# Side-chain recognition between a minibinder and glycine cleavage system H protein

The target is a bacterial glycine cleavage system H protein.

Target sequence: MSDKKINYASDRKYAESHEWVKMEGDLAVIGISDYAQDQLGDVVFVELPAVGTTIEAGKAFGVVESVKAASDVFAPISGKVEAINEKLTTAPETVNKDSLGEGWFIKVRPSNSAEMNKLLDAATYQKKIEAGEIH

Starting binder sequence: SALERLKRKAEAFREESLANRHDRDVLIALYQEFSLSAYIFHQRARDPDARAQAKELRREAFELFFELMRQN

Structure prediction before any mutation:
């Protein structure tokens, strides 16, 4: 049986609250980090906003419920929700299986491009986690 | 009404969860089924009171689910 290492994918940016943002064309794809899903344990429900909702950086846009906790999911950037991952409604365990890929939460059209500059790159995010500076 | 149907589902969720309190997989399935039903109702309902009641039913369901999972 092999131990799993946390994947700190370098192709995206991270918030200290554990959300990632990856640009795909004009849309920002948002999900939670591999660290976050590991800390949460088995995810049993994901509450996502409606398409068309405006989200604001630093404010909750959704909720993740696990066997251990319910946690707010905070917007890493401001914008308009253009898509939600409807698979998470019926298969929330997808978040545990592939939080960086198939377990994405929402796609957002950003309203303030400068907000990306406040996010952490993977190396900095990993360093803060391993140093215990964020939990 | 759709709200009364949701309330009956909440009662069934509580009864079935207590009857299966030692079966982790069953508890998860029961919670997921009810939570989804309440979430869909909340998204579709226009009456603020009905929306608030659905949200309260979900909160109560999660509290019971969480408590039972702690026992396993």
């Amino acid at each position: 049986m092999s131990d799993k290492k946390i994947n700190y994918a370098s192709d995206r940016k991270y918030a200290e609250s554990h959300e990632w943002v990856k640009m795909e064309g004009d849309l920002a794809v948002i999900g939670i980090s591999d660290y976050a899903q590991d800390q949460l344990g088995d995810v049993v429900f994901v509450e996502l906003p409606a398409v068309g909702t405006t989200i604001e950086a630093g404010k909750a846009f959704g909720v993740v419920e696990s066997v251990k906790a319910a946690s707010d999911v905070f917007a890493p950037i401001s914008g308009k929700v253009e898509a939600i991952n409807e698979k998470l409604t019926t298969a929330p365990e997808t978040v545990n299986k592939d939080s960086l890929g198939e377990g994405w939460f929402i796609k957002v059209r950003p309203s303030n491009s400068a907000e990306m500059n406040k996010l952490l790159d993977a190396a900095t995010y990993q360093k803060k986690i391993e140093a215990g500076e964020i939990h | 009404s759709a709200l009364e149907r949701l309330k009956r589902k909440a009662e069934a969720f509580r009864e079935e969860s207590l009857a299966n309190r030692h079966d982790r997989d069953v508890l998860i399935a029961l919670y997921q089924e009810f939570s989804l039903s309440a979430y869909i109702f909340h998204q579709r309902a226009r009456d603020p009171d009905a929306r608030a009641q659905a949200k309260e039913l979900r909160r109560e369901a999660f509290e019971l689910f969480f408590e039972l999972m702690r026992q396993n």

All structures and binding outcomes described here are computed, and none has been measured.

## The target's strands and their margin

The first candidate carries Phe62Ile and is predicted to bind less well than its parent, the best design so far. On binder helix 3, Phe62 rests against target Glu65 and Ala70. With isoleucine there, the binder cannot be placed reliably, so its new contacts are unknown. A shorter, branched side chain may fail to cover the surface that the flat ring spans.

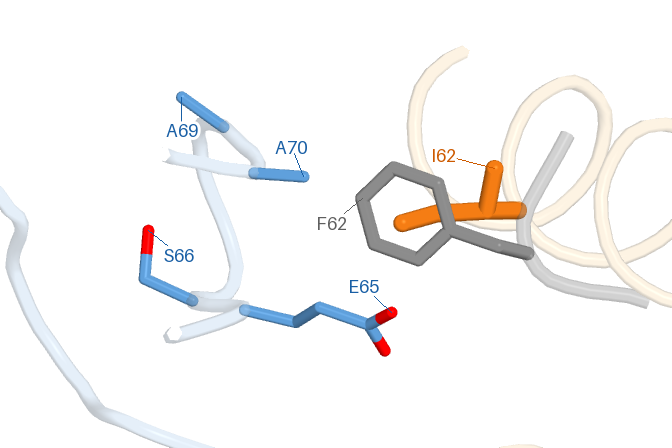
Phe62Ile beside target Glu65, Ser66, Ala69 and Ala70, with the old side chain gray, the new one orange and target residues blue. Here and below, any dashes link polar atoms that lie close in one sampled model; the text follows the consensus of the predictions, so the two can differ.

With Gln43Phe in place, the binder is expected to hold the target far more weakly. Gln43, on binder helix 2, only grazes target Ala50, and the phenylalanine variant has no dependable bound arrangement. So slight an original contact does not explain so large a loss.

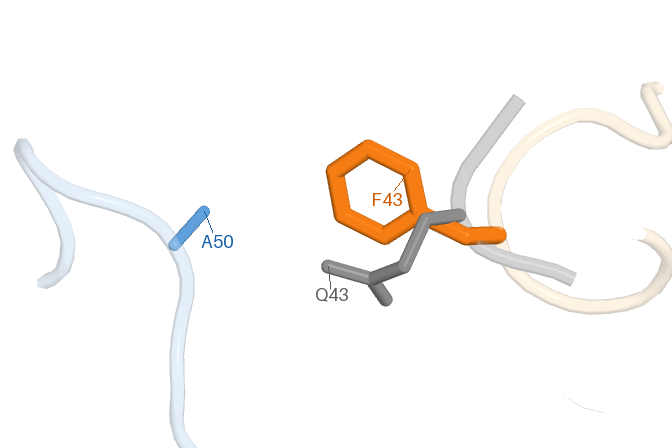
Gln43Phe near target Ala50.

According to the prediction, Arg58Lys makes the binder better at holding the target. From helix 3, either side chain lies against target Phe45 and forms salt bridges with target Glu47 and Glu65. The partners are unchanged and do not account for the gain, although lysine's compact charged tip may fit more easily between the carboxylates. This candidate becomes the parent.

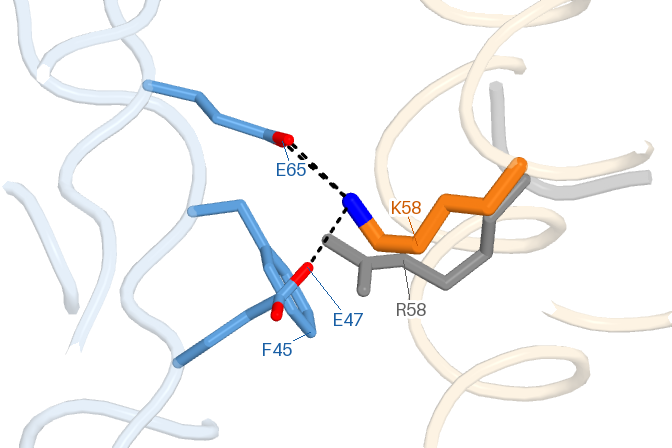
Arg58Lys with target Phe45, Glu47 and Glu65.

Carrying Tyr39Met, the binder falls behind the parent in predicted binding. Tyr39, on helix 2, covers target Phe45 and Glu47 and hydrogen-bonds to the backbone of target Leu48. Methionine still touches Phe45 and Glu47 but has no hydroxyl for that bond. Binder Leu36 also loses contact with Phe45, and binder Lys58 loses its salt bridge to Glu47, suggesting that the tyrosine helps organize its neighbours.

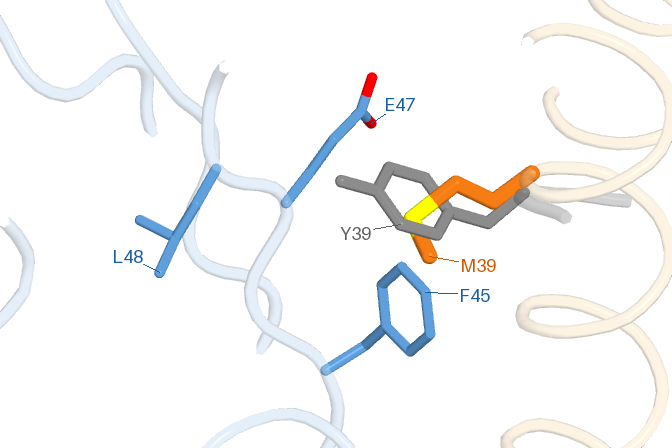
Tyr39Met with target Phe45, Glu47 and Leu48.

## The target's loops at Lys68 and Asp42

With Phe66Val in place, the binder is predicted to bind far better. Both the ring and the valine at this helix 3 position lean on target Lys68, so no new partner explains the improvement. One possibility is that the smaller side chain keeps a nonpolar contact while letting the helix settle more comfortably against the loop. Val66 joins Lys58 in the parent.

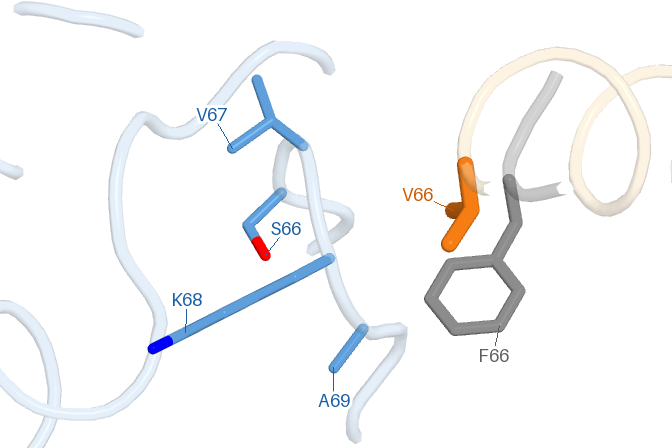
Phe66Val beside target Ser66, Val67, Lys68 and Ala69.

The prediction has Arg24Asp making the binder far worse at holding the target. Arg24, on helix 2, forms a salt bridge with target Asp42, whereas aspartate finds no lasting partner. Reversing the charge removes an attraction and probably adds repulsion from the acidic loop residue.

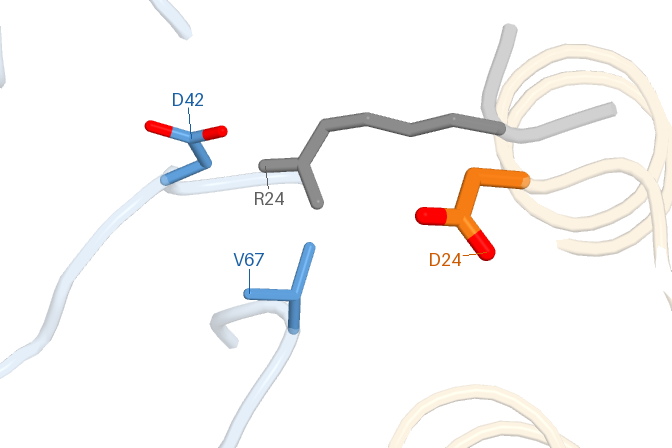
Arg24Asp with target Asp42 and Val67.

## The target's backbone and the Phe45 surface

Carrying Gln32Met, the binder is severely impaired in modelled binding relative to the parent. Gln32, on helix 2, both touches target Val44 and hydrogen-bonds to its backbone. Methionine has a similar reach but lacks the amide, and the variant's position on the target is uncertain. The backbone bond likely helps fix the helix along the strand.

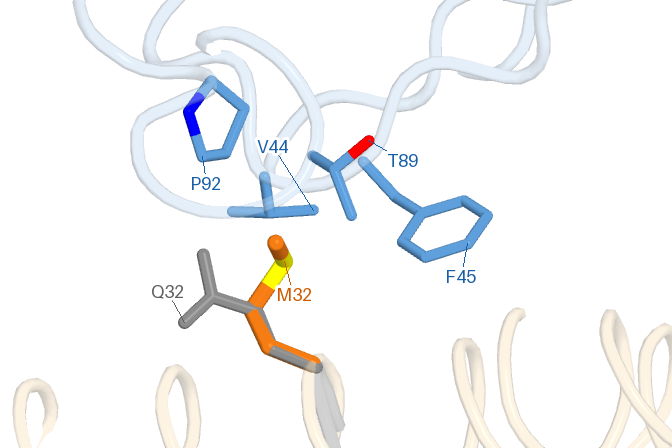
Gln32Met laid onto the parent's pose, with target Val44, Phe45, Thr89 and Pro92.

With Phe62Tyr in place, computed binding is far weaker. In the current parent, binder Phe62 lies over target Glu65, Ala69 and Ala70. Tyrosine keeps these contacts and adds hydrogen bonds to the target backbone at Ser66, Ala69 and Ala70, while binder Val66 parts from target Lys68. The cost of stripping water from the hydroxyl and making room for it may exceed what the bonds repay. Together with the isoleucine result, this points to a site suited to a plain aromatic ring.

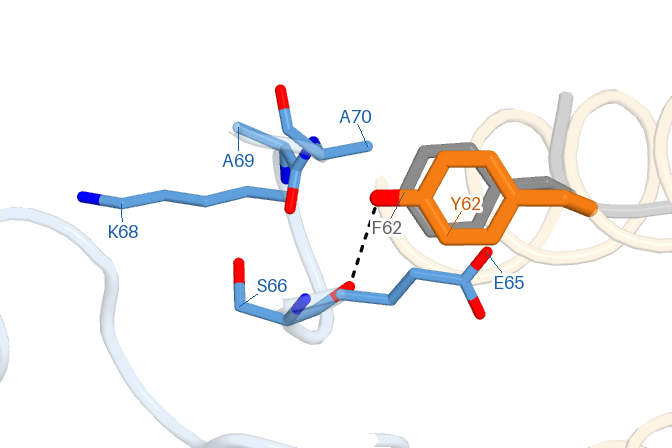
Phe62Tyr with target Glu65, Ser66, Lys68, Ala69 and Ala70.

According to the prediction, Ser35Asn leaves the binder much less able to hold the target. The small Ser35 on helix 2 sits against target Phe45, and no trustworthy placement emerges with asparagine. A larger polar group may be hard to accommodate so close to the ring.

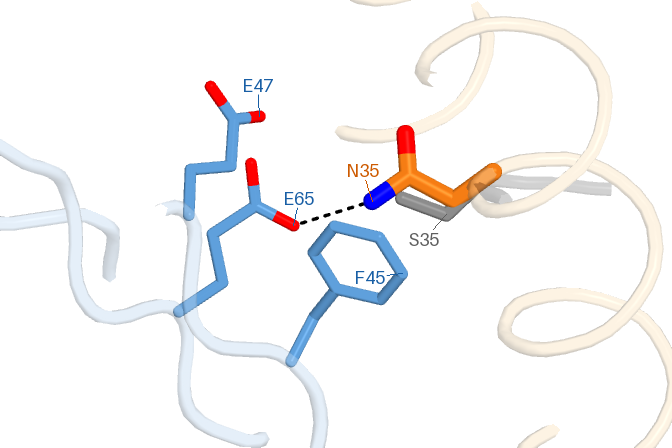
Ser35Asn with target Phe45, Glu47 and Glu65.

## Around the target's carboxylates

Carrying Arg24Phe, the binder is predicted to bind far less well than the parent. Phenylalanine cannot replace the salt bridge to target Asp42, and the geometry of this complex is unresolved. Since an acidic residue and an aromatic one both fare badly here, the positive charge on a long side chain is probably what matters.

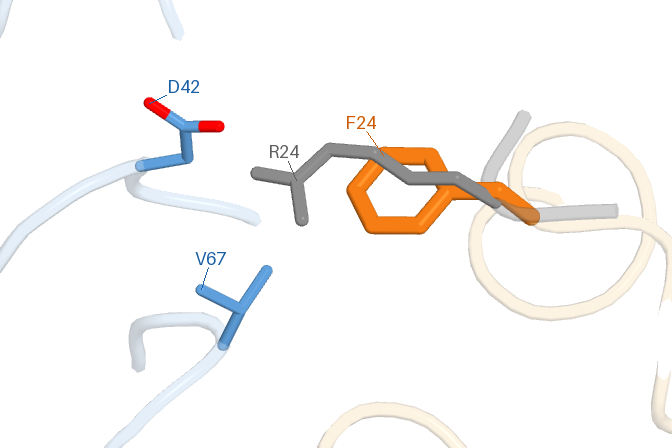
Arg24Phe with target Asp42 and Val67.

With Tyr31Glu in place, the expected hold on the target drops sharply. Tyr31, on helix 2, contacts target Val44 and Glu65 and hydrogen-bonds to the latter. The variant gives no reliable complex to inspect, but glutamate would remove the ring's broad surface and bring a negative charge toward Glu65.

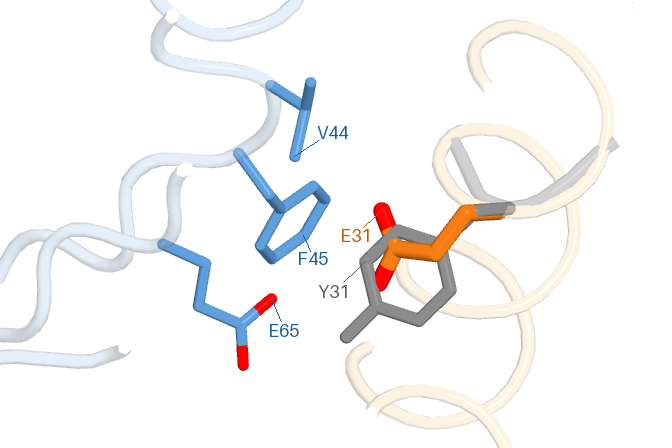
Tyr31Glu laid onto the parent's pose, with target Val44, Phe45 and Glu65.

The prediction for Ser35Leu is a binder far worse at holding the target. Leucine keeps serine's contact with target Phe45 and also reaches target Glu65. That glutamate, however, loses both its salt bridge with binder Lys58 and its contact with binder Phe62. The added bulk appears to gain a contact by displacing more useful ones.

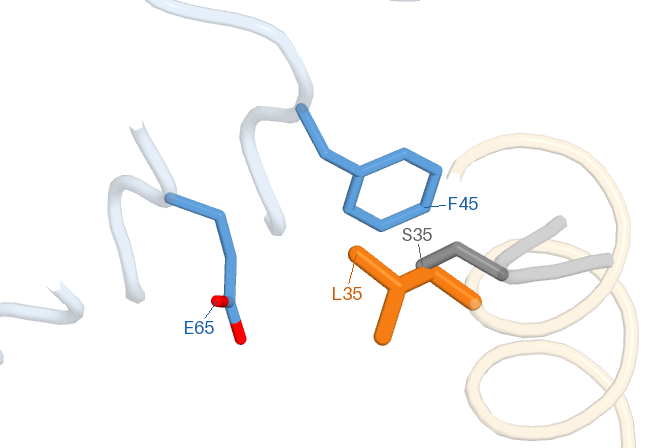
Ser35Leu with target Phe45 and Glu65.

Carrying Lys58Arg, which restores the starting residue, the binder is impaired in predicted binding. In this parent, Lys58 bridges target Glu47 and Glu65. Arginine keeps both salt bridges and adds close contact with target Phe45 and Glu47, so lost contacts cannot explain the result. The preference for lysine holds with either phenylalanine or valine at binder position 66, and Lys58 stays.

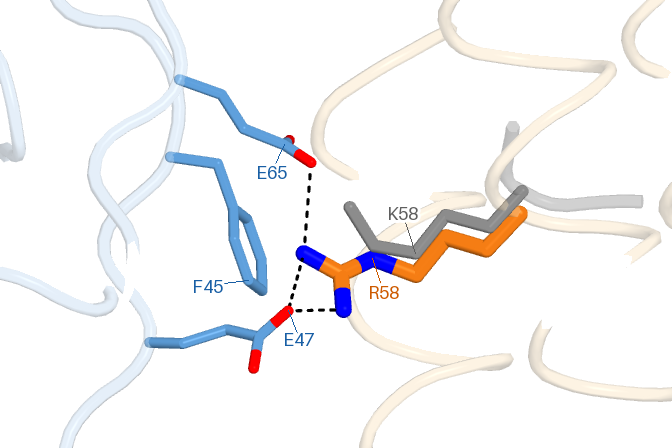
Lys58Arg with target Phe45, Glu47 and Glu65.

## The target strand bearing Phe45 and Glu47

With Ser35Ala in place, the binder is predicted to bind better. Alanine touches target Phe45 just as serine does. Its methyl group probably suits the aromatic surface better than a hydroxyl, while avoiding the bulk of asparagine or leucine. Ala35 is carried forward with Lys58 and Val66.

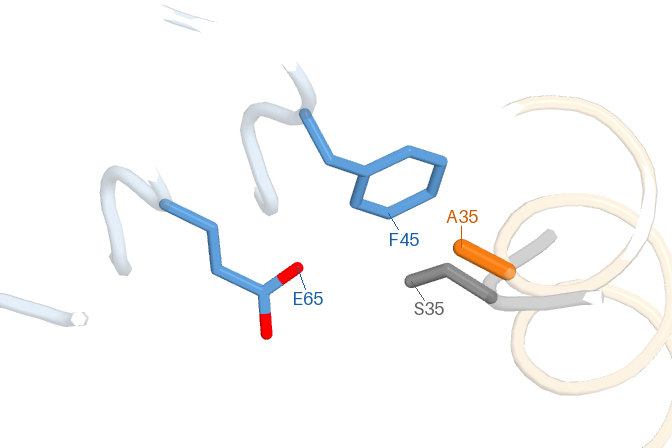
Ser35Ala with target Phe45 and Glu65.

According to the prediction, Lys55Glu greatly weakens the binder's hold. In the parent, Lys55 on helix 3 forms a salt bridge with target Glu47, while glutamate makes no persistent contact with the target. As at binder position 24, the likely cause is a favorable charge pair exchanged for like charges.

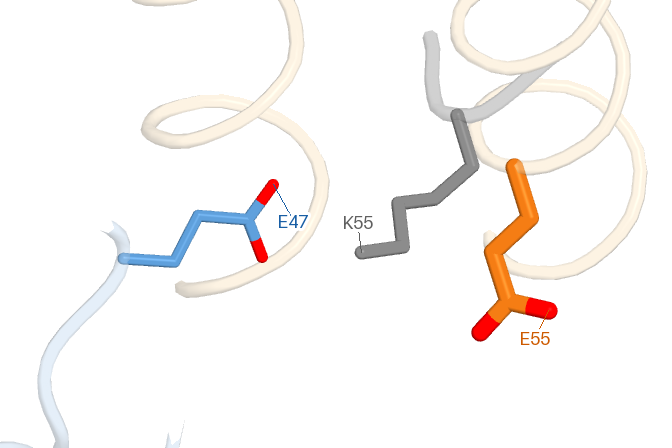
Lys55Glu with target Glu47.

Carrying Ala35Tyr, the binder falls far below the parent in computed binding. Alanine fits against target Phe45, but the tyrosine variant cannot be positioned with any certainty. Crowding is a reasonable inference, since every side chain tried here that is larger than serine fares badly, whether polar, aliphatic or aromatic.

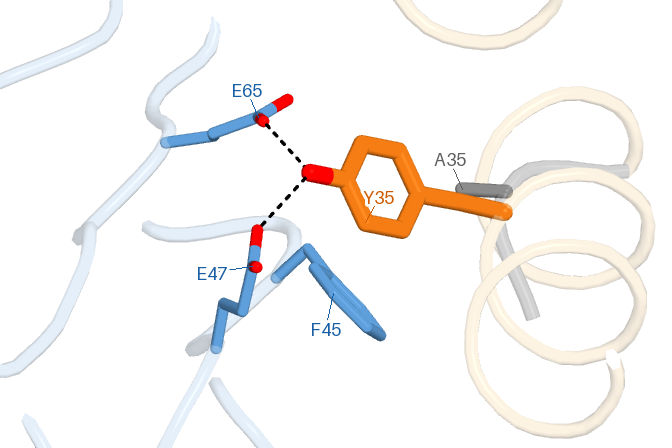
Ala35Tyr with target Phe45, Glu47 and Glu65.

## The interface as a whole

The best design in the series carries Ser35Ala/Arg58Lys/Phe66Val. It is predicted to bind far better than the starting design, and its interface is modelled with confidence.

Final binder sequence: SALERLKRKAEAFREESLANRHDRDVLIALYQEFALSAYIFHQRARDPDARAQAKELKREAFELFVELMRQN

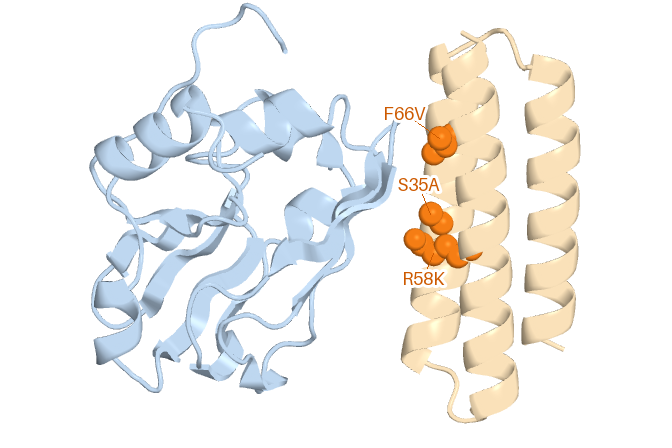
The whole final complex, with the target pale blue, the binder pale orange and the side chains that differ from the start as orange spheres.

The predictions favor a binder that covers the target's nonpolar strand surface and meets the nearby carboxylates with positive charge. Binder Arg24 pairs with target Asp42, Lys55 with target Glu47, and Lys58 with target Glu47 and Glu65. At position 58, lysine is preferred to arginine.

On helix 2, the favored residues combine surface contact with a hydrogen bond: Tyr31 to target Glu65, Gln32 to the backbone of target Val44, and Tyr39 to the backbone of target Leu48. Among them, position 35 does best with a small, nonpolar alanine against target Phe45. On helix 3, the predictions prefer phenylalanine at 62 and the more compact valine at 66. Binder Ile28, Leu36, Phe65 and Met69 complete the nonpolar cover over target Val44, Phe45 and Val67, although no substitution tests them.

The changes to avoid, on these predictions, are acidic residues at binder positions 24, 31 and 55, phenylalanine at 24 or 43, methionine in place of the hydrogen-bonding residues at 32 and 39, bulk at 35, and isoleucine or tyrosine at 62. Extra contacts alone are a poor guide on this surface, where each favored substitution keeps its target partners with a smaller side chain.